Client: The target is fluoroacetyl-CoA thioesterase from Eubacteriales, possibly just one domain of it: MDFGIKEGIKNTMEFTVTHADTADAAGNKGINVLASPVMICWIEQTCLKAVLPLLPEGYDTVGTSFNFLHLAATPVGQKVRVEAELTEVVKGKMLTFEVKVYDEKGKICKGTHGRAVVNREQFFGNL

The starting antibody Fv, numbered sequentially along each chain, is: VH: EVKLEESGGGLVQPGRSMKLSCVASGFTFSKRYMNWVRQSPEKGLEWIAQIRSKSMDYETYYSDSVKGRFTISRDDSKSSVYLQMKNLRSEDMGIYYCTWRGERILNWGQGTSVTVSS VL: DVVMTQTPLSLPVSLGDQASISCRSSQSLEAFEGIYLLHWYLQKPGQSPKLLIHRASDRASGVPDRFSGSGSGTDFTLKISRVEAEDLGVYFCSQGAQFPPTFGGGTKLELK

Predicted complex (target, then binder):
């Protein structure tokens, strides 16, 4: 079933790096810059929110693939902008986003992110 | 209607160069990753090169068999992709298809024939 | 790269015969929960490949229902229930699960 999810959908979100978002906080002691896993979480949120308004109640998306280069370090206190564009849809279900991430100095990440549309009841019932 | 029209093939001597072109229509060319795939009797269908969109900085990728010898490029204003082939070998002989990928499925042109003969 | 192994290499038939072509991949082509990125193309003489079946079992637009695809994981089959003259040519499987795309070696469907 197709919910009108089509290529070209975009979303942008902004985040500010806090100490809790750092590699130091994630266990890489002394590395007080944005942790890659946290940036990936922000990417997932940006992609999810790009399509969630099109989904009927009981549907969501789950992450399926991550292919990113984390190109630069970002200190605590800087703003980070995540830009996502839906570039491929397979069977109205498998979604591929192109993603770029910027801090105040420039591009810090690029790559692609995959998500799949799921019915929550069916998805959790199969666990 | 999606159309991909390859040109520039023909007869070429080993060690020489040739440039293939492909003109596209019927889709948003500038947002697509474009590819070359070749078909030869020895290797069958073989992916050769990809060039990504402007949003991905026009990044290029090559199969090991052509890396260093072939260069893929594009001109979005002309909806065109190119394959510059240098130092051609007999194993490069075949039909070259321009392709793009939608829904993880390749869309193919009609192909242009490259014959490498002394 | 994902290796695609296709059998048979040649399949001589009479018109009206059933035909079956096998494709095996070196690793699973499952992208997500029952979606397999395995595709079938037909290349008629002098033409480029044309999509027949995508995602293992879904017929492309305009493809007659005598063509059917099946399989999962690493093992896939294309069947033709009654071969017609327009079906002759070379059949290729390909995978879209991992970059770069890779292809089976082809099966030539030809008259006896």
């Amino acid at each position: 079933m197709d919910f009108g999810i089509k290529e070209g959908i975009k979303n942008t979100m902004e985040f500010t790096v806090t100490h809790a978002d750092t590699a130091d906080a994630a266990g890489n002691k002394g590395i007080n810059v944005l942790a890659s896993p946290v940036m990936i979480c922000w990417i997932e949120q940006t992609c999810l929110k790009a399509v969630l308004p099109l989904l009927p109640e009981g549907y969501d998306t789950v992450g399926t693939s991550f292919n990113f280069l984390h190109l630069a370090a970002t200190p605590v206190g800087q703003k980070v902008r995540v830009e996502a564009e839906l570039t491929e849809v397979v069977k109205g279900k498998m979604l591929t986003f192109e993603v770029k991430v910027y801090d105040e100095k420039g591009k810090i990440c690029k790559g692609t992110h995959g998500r799949a549309v799921v019915n929550r009841e069916q998805f959790f019932g199969n666990l | 209607e999606v159309k991909l029209e390859e040109s520039g093939g023909g007869l070429v001597q080993p060690g020489r160069s040739m440039k293939l072109s492909c003109v596209a229509s019927g889709f948003t060319f500038s947002k697509r990753y474009m590819n070359w795939v070749r078909q030869s009797p020895e290797k069958g269908l073989e992916w050769i090169a990809q060039i990504r969109s402007k949003s991905m900085d026009y990044e290029t990728y090559y199969s090991d068999s052509v890396k260093g010898r072939f260069t893929i490029s594009r001109d979005d204003s002309k909806s065109s992709v190119y394959l510059q082939m240098k130092n051609l070998r007999s194993e490069d002989m075949g039909i070259y298809y321009c392709t793009w990928r939608g829904e993880r499925i390749l869309n193919w042109g009609q192909g242009t024939s490259v014959t490498v003969s002394s | 790269d994902v290796v695609m192994t296709q059998t048979p290499l040649s399949l001589p038939v009479s018109l009206g015969d059933q035909a079956s072509i096998s494709c095996r991949s070196s690793q699973s082509l499952e992208a997500f929960e029952g979606i397999y990125l395995l595709h079938w193309y037909l290349q008629k003489p002098g033409q480029s490949p044309k999509l027949l079946i995508h995602r293992a079992s879904d017929r492309a637009s305009g493809v007659p229902d005598r063509f059917s695809g099946s399989g999962s994981g690493t093992d896939f089959t294309l069947k033709i229930s009654r071969v017609e003259a327009e079906d002759l040519g070379v059949y290729f499987c390909s995978q879209g699960a991992q970059f770069p795309p890779t292809f089976g070696g082809g099966t030539k469907l030809e008259l006896k």

Consultant: All the structures and outcomes here are computed, and none is measured.

Client: What happens with arginine in place of heavy-chain Glu103?

Consultant: It is predicted to weaken binding sharply. Glu103, in CDR-H3, makes a backbone hydrogen bond to the target's Glu88. Arginine might seem a natural partner for that acid, but the mutant has no reliable pose to explain the loss.

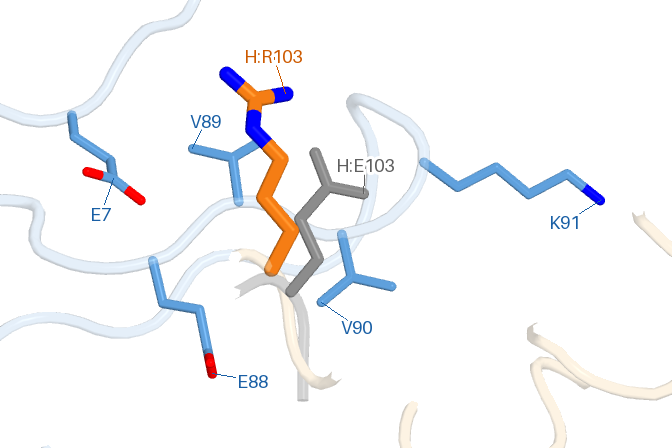
Heavy-chain Arg103 (orange) replaces glutamate (gray), overlaid on the earlier pose near target Glu88 and Val90 (blue). Only one of the repeated predictions is pictured each time, with dashes for its possible hydrogen bonds; only those that persist from model to model count as bonds in the text.

Client: How about lysine in place of both Tyr33 and Ser53, and arginine in place of Met56, all heavy-chain?

Consultant: Together they are predicted to impair binding severely. The original three surround the target's Glu98: Tyr33 and Ser53 hydrogen-bond to it, while Tyr33 and Met56 rest against it. Three long cations may crowd this site, though the mutant's placement is too uncertain to tell.

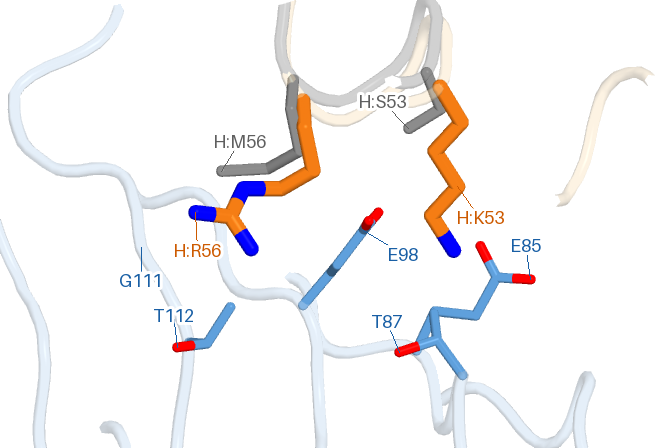
Heavy-chain Arg56 and Lys53, overlaid on the earlier pose, with target Glu98 and Gly111.

Client: And phenylalanine in place of light-chain Arg55?

Consultant: Predicted binding is essentially unchanged, so the baseline stays. This CDR-L2 arginine lies against the target's Lys91, a like charge, whereas the ring touches both Lys91 and Val90. Meanwhile heavy-chain Arg104 loses its salt bridge and backbone hydrogen bond to target Glu88, and heavy-chain Arg101 gains a bridge to target Glu7. These shifts may cancel out.

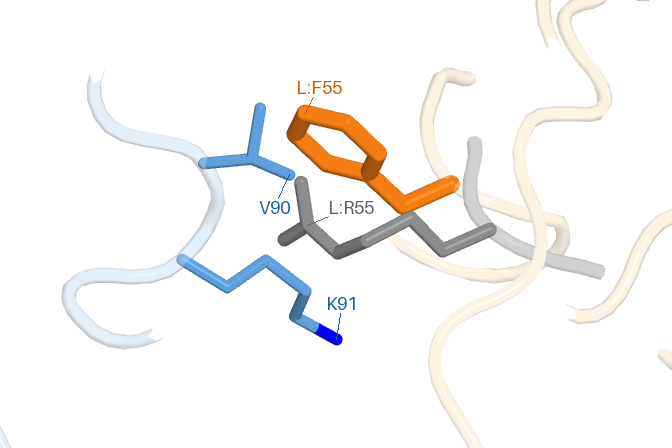
Light-chain Phe55 in place of arginine, beside target Val90 and Lys91.

Client: What does asparagine in place of heavy-chain Ser53 do?

Consultant: It is predicted to improve binding, and becomes the baseline. Both residues hydrogen-bond from CDR-H2 to the target's Glu98. The longer amide may reach the carboxylate at a better angle, but the contacts alone don't explain the gain.

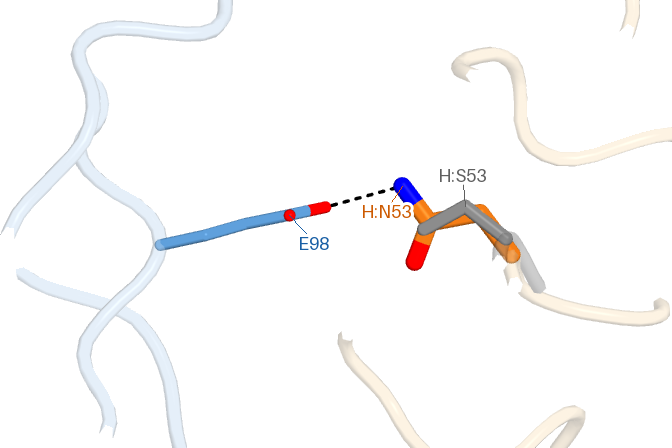
Heavy-chain Asn53 in place of serine, beside target Glu98.

Client: On that baseline, what about phenylalanine in place of light-chain Arg55?

Consultant: Here it is predicted to strengthen binding, and is carried forward. Again the ring covers target Val90 and Lys91, removing a repulsion and adding nonpolar contact. This time heavy-chain Arg104 loses nothing, and heavy-chain Lys31 no longer sits close to target Lys10, which may explain the different result.

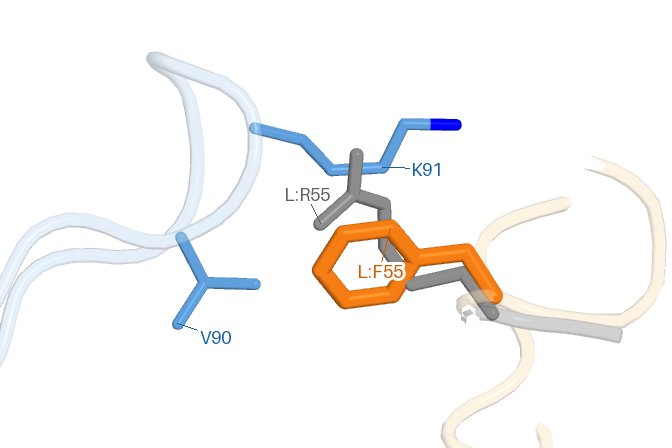
Light-chain Phe55 replacing arginine, with target Val90 and Lys91.

Client: Take isoleucine in place of heavy-chain Tyr33, tyrosine in place of light-chain Phe32, and arginine in place of light-chain Ile35.

Consultant: That combination is predicted to weaken binding greatly, and yields no dependable pose. Isoleucine cannot make Tyr33's hydrogen bond to target Glu98. In CDR-L1, Phe32 fills a largely nonpolar patch including target Val62, Ala116 and Val118, and Ile35 lies against target Lys91, Lys93 and Met94. A hydroxyl or positive charge could be unwelcome there, but the effects can't be separated.

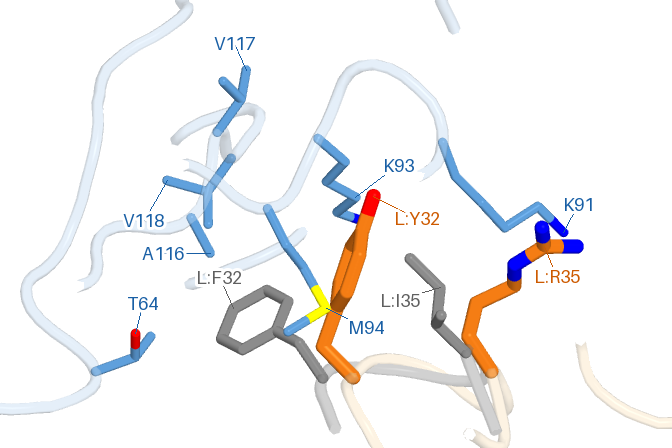
Light-chain Tyr32 and Arg35, overlaid on the earlier pose, with target Lys91, Lys93, Met94 and Val118.

Client: What of aspartate in place of heavy-chain Glu59, histidine in place of heavy-chain Arg101, and glycine in place of light-chain Ala31?

Consultant: The trio is predicted to improve binding, and all three enter the baseline. Asp59 keeps the salt bridge to target Lys110 on a shorter arm. His101 gives up arginine's bridge to target Glu88 and finds no lasting partner, while Gly31 only grazes target Met94, which alanine rested on. Fewer contacts don't account for a gain, and no single mutation can be credited.

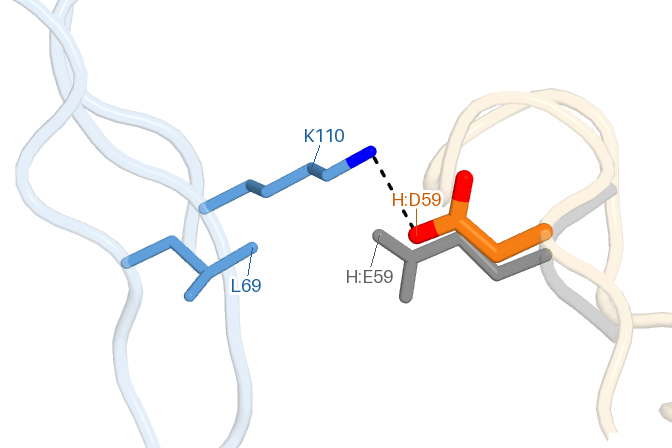
Heavy-chain Asp59 in place of glutamate, with target Lys110 and Leu69.

Client: Suppose we put proline in place of heavy-chain Asp57.

Consultant: That is predicted to impair binding heavily. Asp57, in CDR-H2, forms salt bridges with the target's Lys107 and Lys110. Proline still touches Lys110 but makes neither bridge, so the lost charge is a likely cause, perhaps along with a stiffer loop.

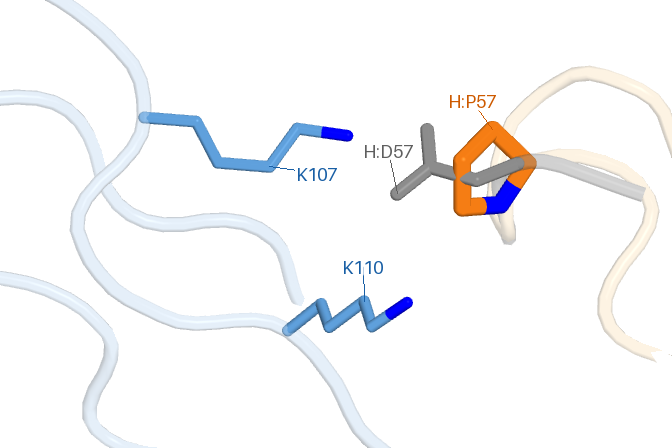
Heavy-chain Pro57 in place of aspartate, with target Lys107 and Lys110.

Client: How about glutamate in place of heavy-chain Arg32, with glutamine in place of light-chain Gly31 and leucine in place of light-chain Phe55?

Consultant: This mutant is predicted to weaken binding. Reversing the charge at 32 removes a salt bridge to target Glu7, a plausible cost. Gln31 meets target Met94 while light-chain Phe32 loses it, and Leu55 keeps the ring's partners, target Val90 and Lys91.

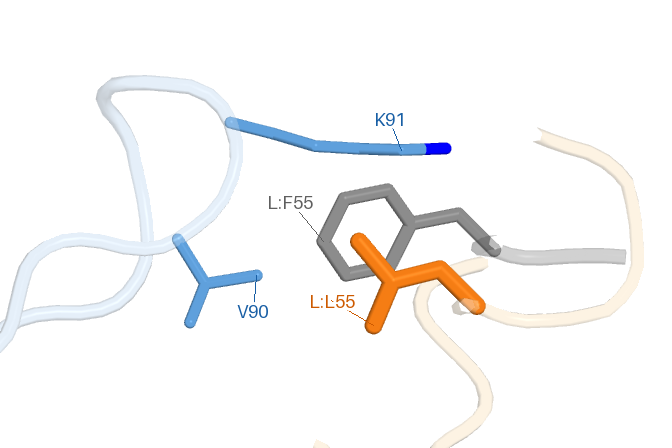
Light-chain Leu55 in place of phenylalanine, with target Val90 and Lys91.

Client: And lysine in place of heavy-chain Asp57?

Consultant: On its own, it is predicted to weaken binding drastically. Both salt bridges vanish, Lys57 holds no stable contact, and the antibody adopts a different pose. Repulsion from target Lys107 and Lys110 is a reasonable inference.

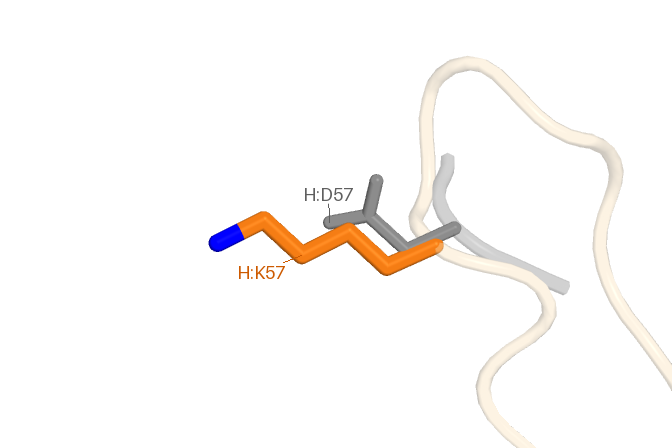
Heavy-chain Lys57 in place of aspartate, with the earlier binder overlaid on the new pose and no target residue near enough to draw.

Client: What about serine in place of heavy-chain Asn53, leucine in place of heavy-chain Asp57, and phenylalanine in place of light-chain Leu37?

Consultant: The set is predicted to impair binding markedly. Ser53 only brushes target Glu98, without asparagine's hydrogen bond, and Leu57 touches target Lys110 but bridges neither lysine. Phe37 sits more snugly on target Val90 and Met94, which apparently cannot offset the polar losses.

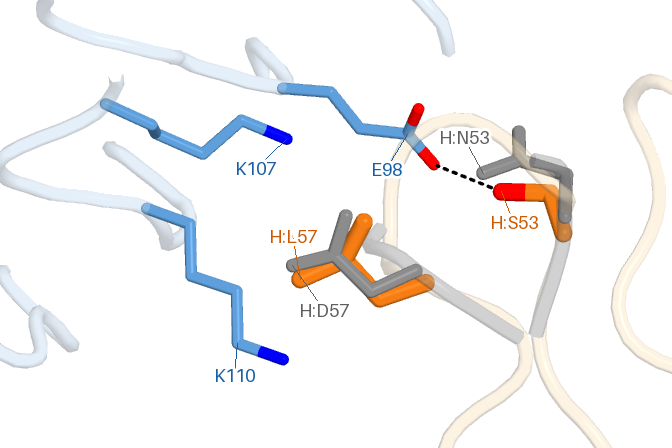
Heavy-chain Leu57 and Ser53, with target Glu98, Lys107 and Lys110.

Client: Consider proline in place of heavy-chain Arg32, threonine in place of heavy-chain Asp59, and leucine in place of light-chain Ile35.

Consultant: These are predicted to weaken binding. Pro32 forfeits the bridge to target Glu7, and Thr59 trades the bridge to target Lys110 for a hydrogen bond. Leu35 keeps isoleucine's partners, so the lost charge pairs are the likelier culprits, although light-chain Phe32 also slips off target Met94.

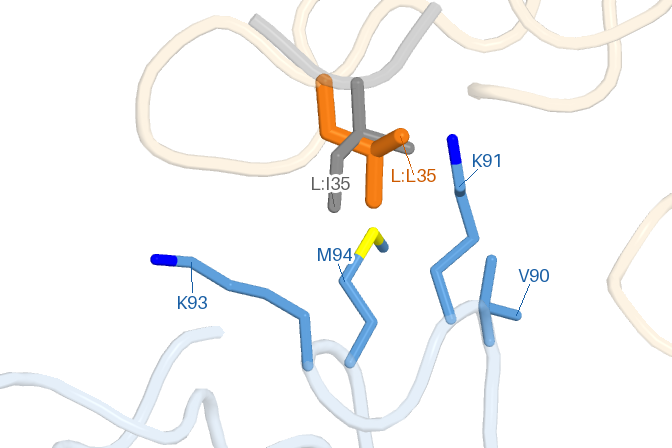
Light-chain Leu35 in place of isoleucine, with target Lys91, Lys93 and Met94.

Client: What does tyrosine in place of light-chain Gly31 do?

Consultant: It is predicted to impair binding, so glycine stays. Tyrosine hydrogen-bonds to target Thr64 and presses on Met94, far more contact than glycine offers. But light-chain Phe32 leaves target Lys93 and Met94 while gaining Phe123, and light-chain Glu33 loses its salt bridge to Lys93. The bulky ring seems to gain at its neighbours' expense.

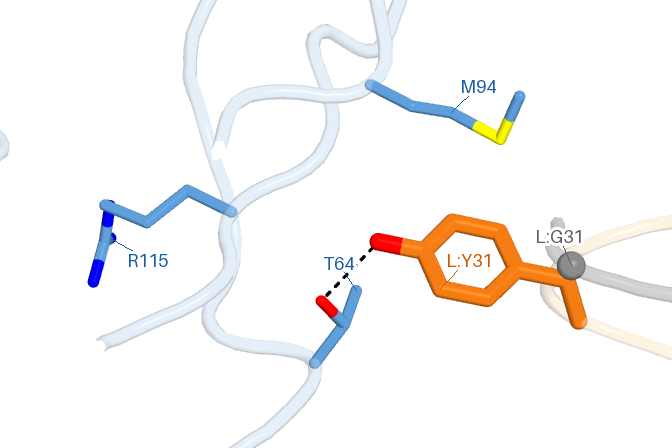
Light-chain Tyr31 in place of glycine, with target Thr64 and Met94.

Client: And glutamate in place of heavy-chain Asp57, leucine in place of light-chain Phe32, and isoleucine in place of light-chain Phe55?

Consultant: Jointly they are predicted to weaken binding a great deal. Glu57 keeps both lysine bridges, so suspicion falls on the lost rings. Leu32 no longer reaches target Val62, Thr64 or Val118, and Ile55 misses target Val90. Light-chain Glu33 also loses its bridge to target Lys93.

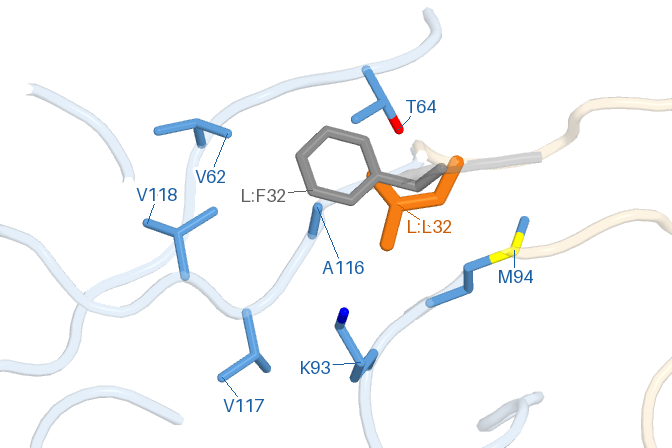
Light-chain Leu32 in place of phenylalanine, with target Val62, Met94, Ala116 and Val118.

Client: How about lysine in place of heavy-chain Asn53, alanine in place of light-chain Gly31, and glutamate in place of light-chain Phe32?

Consultant: This mutant is predicted to impair binding severely. Lys53 does form a salt bridge with target Glu98, and Ala31 regains target Met94. Yet of the ring's partners, Glu32 retains only target Ala116, probably because a carboxylate suits that greasy patch poorly. The bridges from heavy-chain Lys31 to target Glu85 and from light-chain Glu33 to target Lys93 also go.

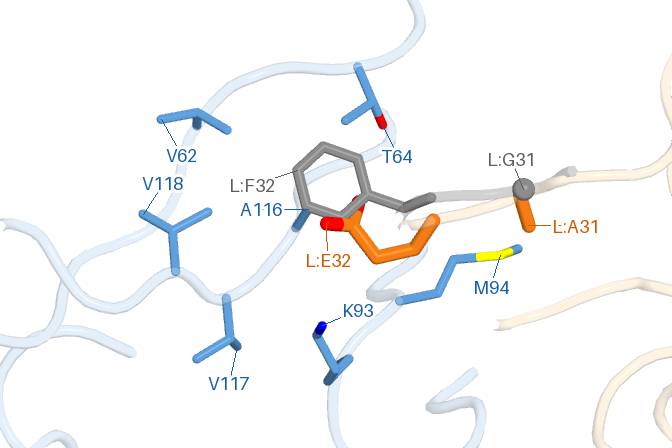
Light-chain Glu32 and Ala31, with target Val62, Met94, Ala116 and Val118.

Client: What happens with lysine in place of light-chain Ile35?

Consultant: It is predicted to weaken binding sharply, leaving no trustworthy pose. Isoleucine nestles against target Met94 and the side chains of Lys91 and Lys93. A positive charge between those lysines is presumably repelled, which would also fit the earlier mutant with arginine here.

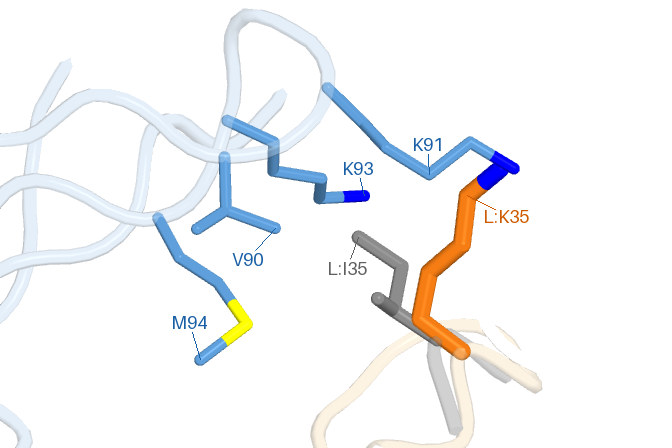
Light-chain Lys35, overlaid on the earlier pose, with target Lys91, Lys93 and Met94.

Client: What about phenylalanine in place of Met56, lysine in place of Asp59, and aspartate in place of Gly102, all heavy-chain?

Consultant: They are predicted to impair binding greatly. Phe56 keeps methionine's contacts with target Glu98 and Gly111. However, Lys59 loses the bridge to target Lys110, and where glycine skimmed target Glu88, Asp102 puts an acid near target Glu7. Either charge mismatch could contribute.

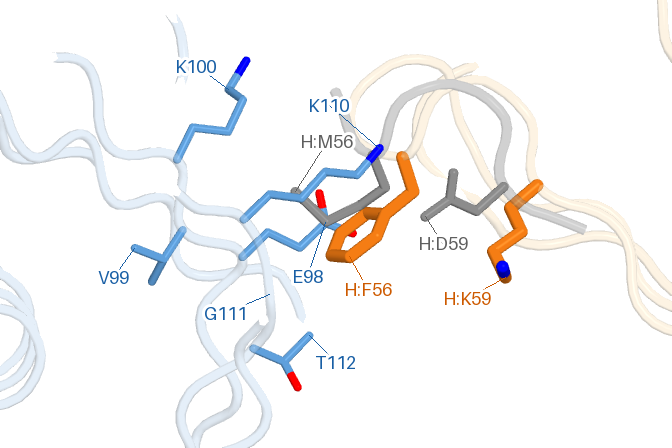
Heavy-chain Phe56 and Lys59, with target Glu98, Lys110 and Gly111.

Client: Which design comes out best overall, and what does this target want?

Consultant: The best carries heavy-chain Asn53, Asp59 and His101 with light-chain Gly31 and Phe55, and is predicted to improve binding greatly over the start: VH: EVKLEESGGGLVQPGRSMKLSCVASGFTFSKRYMNWVRQSPEKGLEWIAQIRNKSMDYDTYYSDSVKGRFTISRDDSKSSVYLQMKNLRSEDMGIYYCTWHGERILNWGQGTSVTVSS VL: DVVMTQTPLSLPVSLGDQASISCRSSQSLEGFEGIYLLHWYLQKPGQSPKLLIHFASDRASGVPDRFSGSGSGTDFTLKISRVEAEDLGVYFCSQGAQFPPTFGGGTKLELK

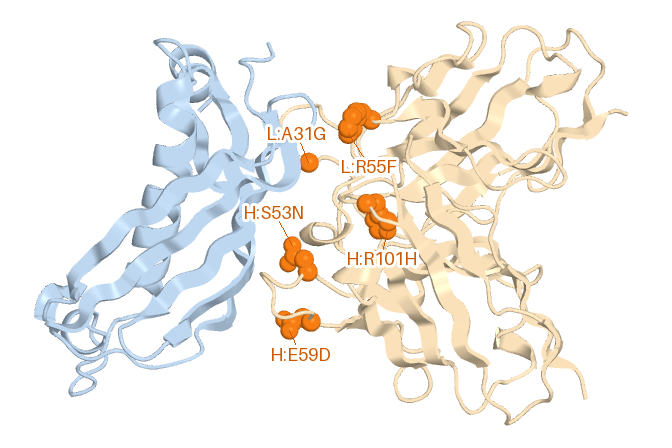
The whole final complex, with the target pale blue, the binder pale orange and side chains that differ from the start as orange spheres.

Consultant: On the heavy chain, the predictions favor matched charges and hydrogen bonds. Acids at 57 and 59 face target Lys107 and Lys110, with the clearest evidence for 57. Neutral donors, Tyr33, Asn53 and Ser55, surround target Glu98 alongside Met56. Lys31 and Arg32 pair with target Glu85 and Glu7, and Glu103 holds target Glu88 through a backbone hydrogen bond.

On the light chain, they favor nonpolar side chains: phenylalanine at 32 over target Val62, Ala116 and Val118, an aliphatic residue at 35 against target Met94, and phenylalanine at 55 over target Val90 and Lys91. Flanking acids, Glu33 and Asp58, pair with target Lys93 and Lys91, and position 31 appears best kept small.

They disfavor positive charge facing the target's lysines, arginine at heavy-chain 103, proline at heavy-chain 57, and new contacts that displace those of neighbouring residues. Shrinking or charging light-chain Phe32 also looks costly, though that evidence comes only from combined mutations.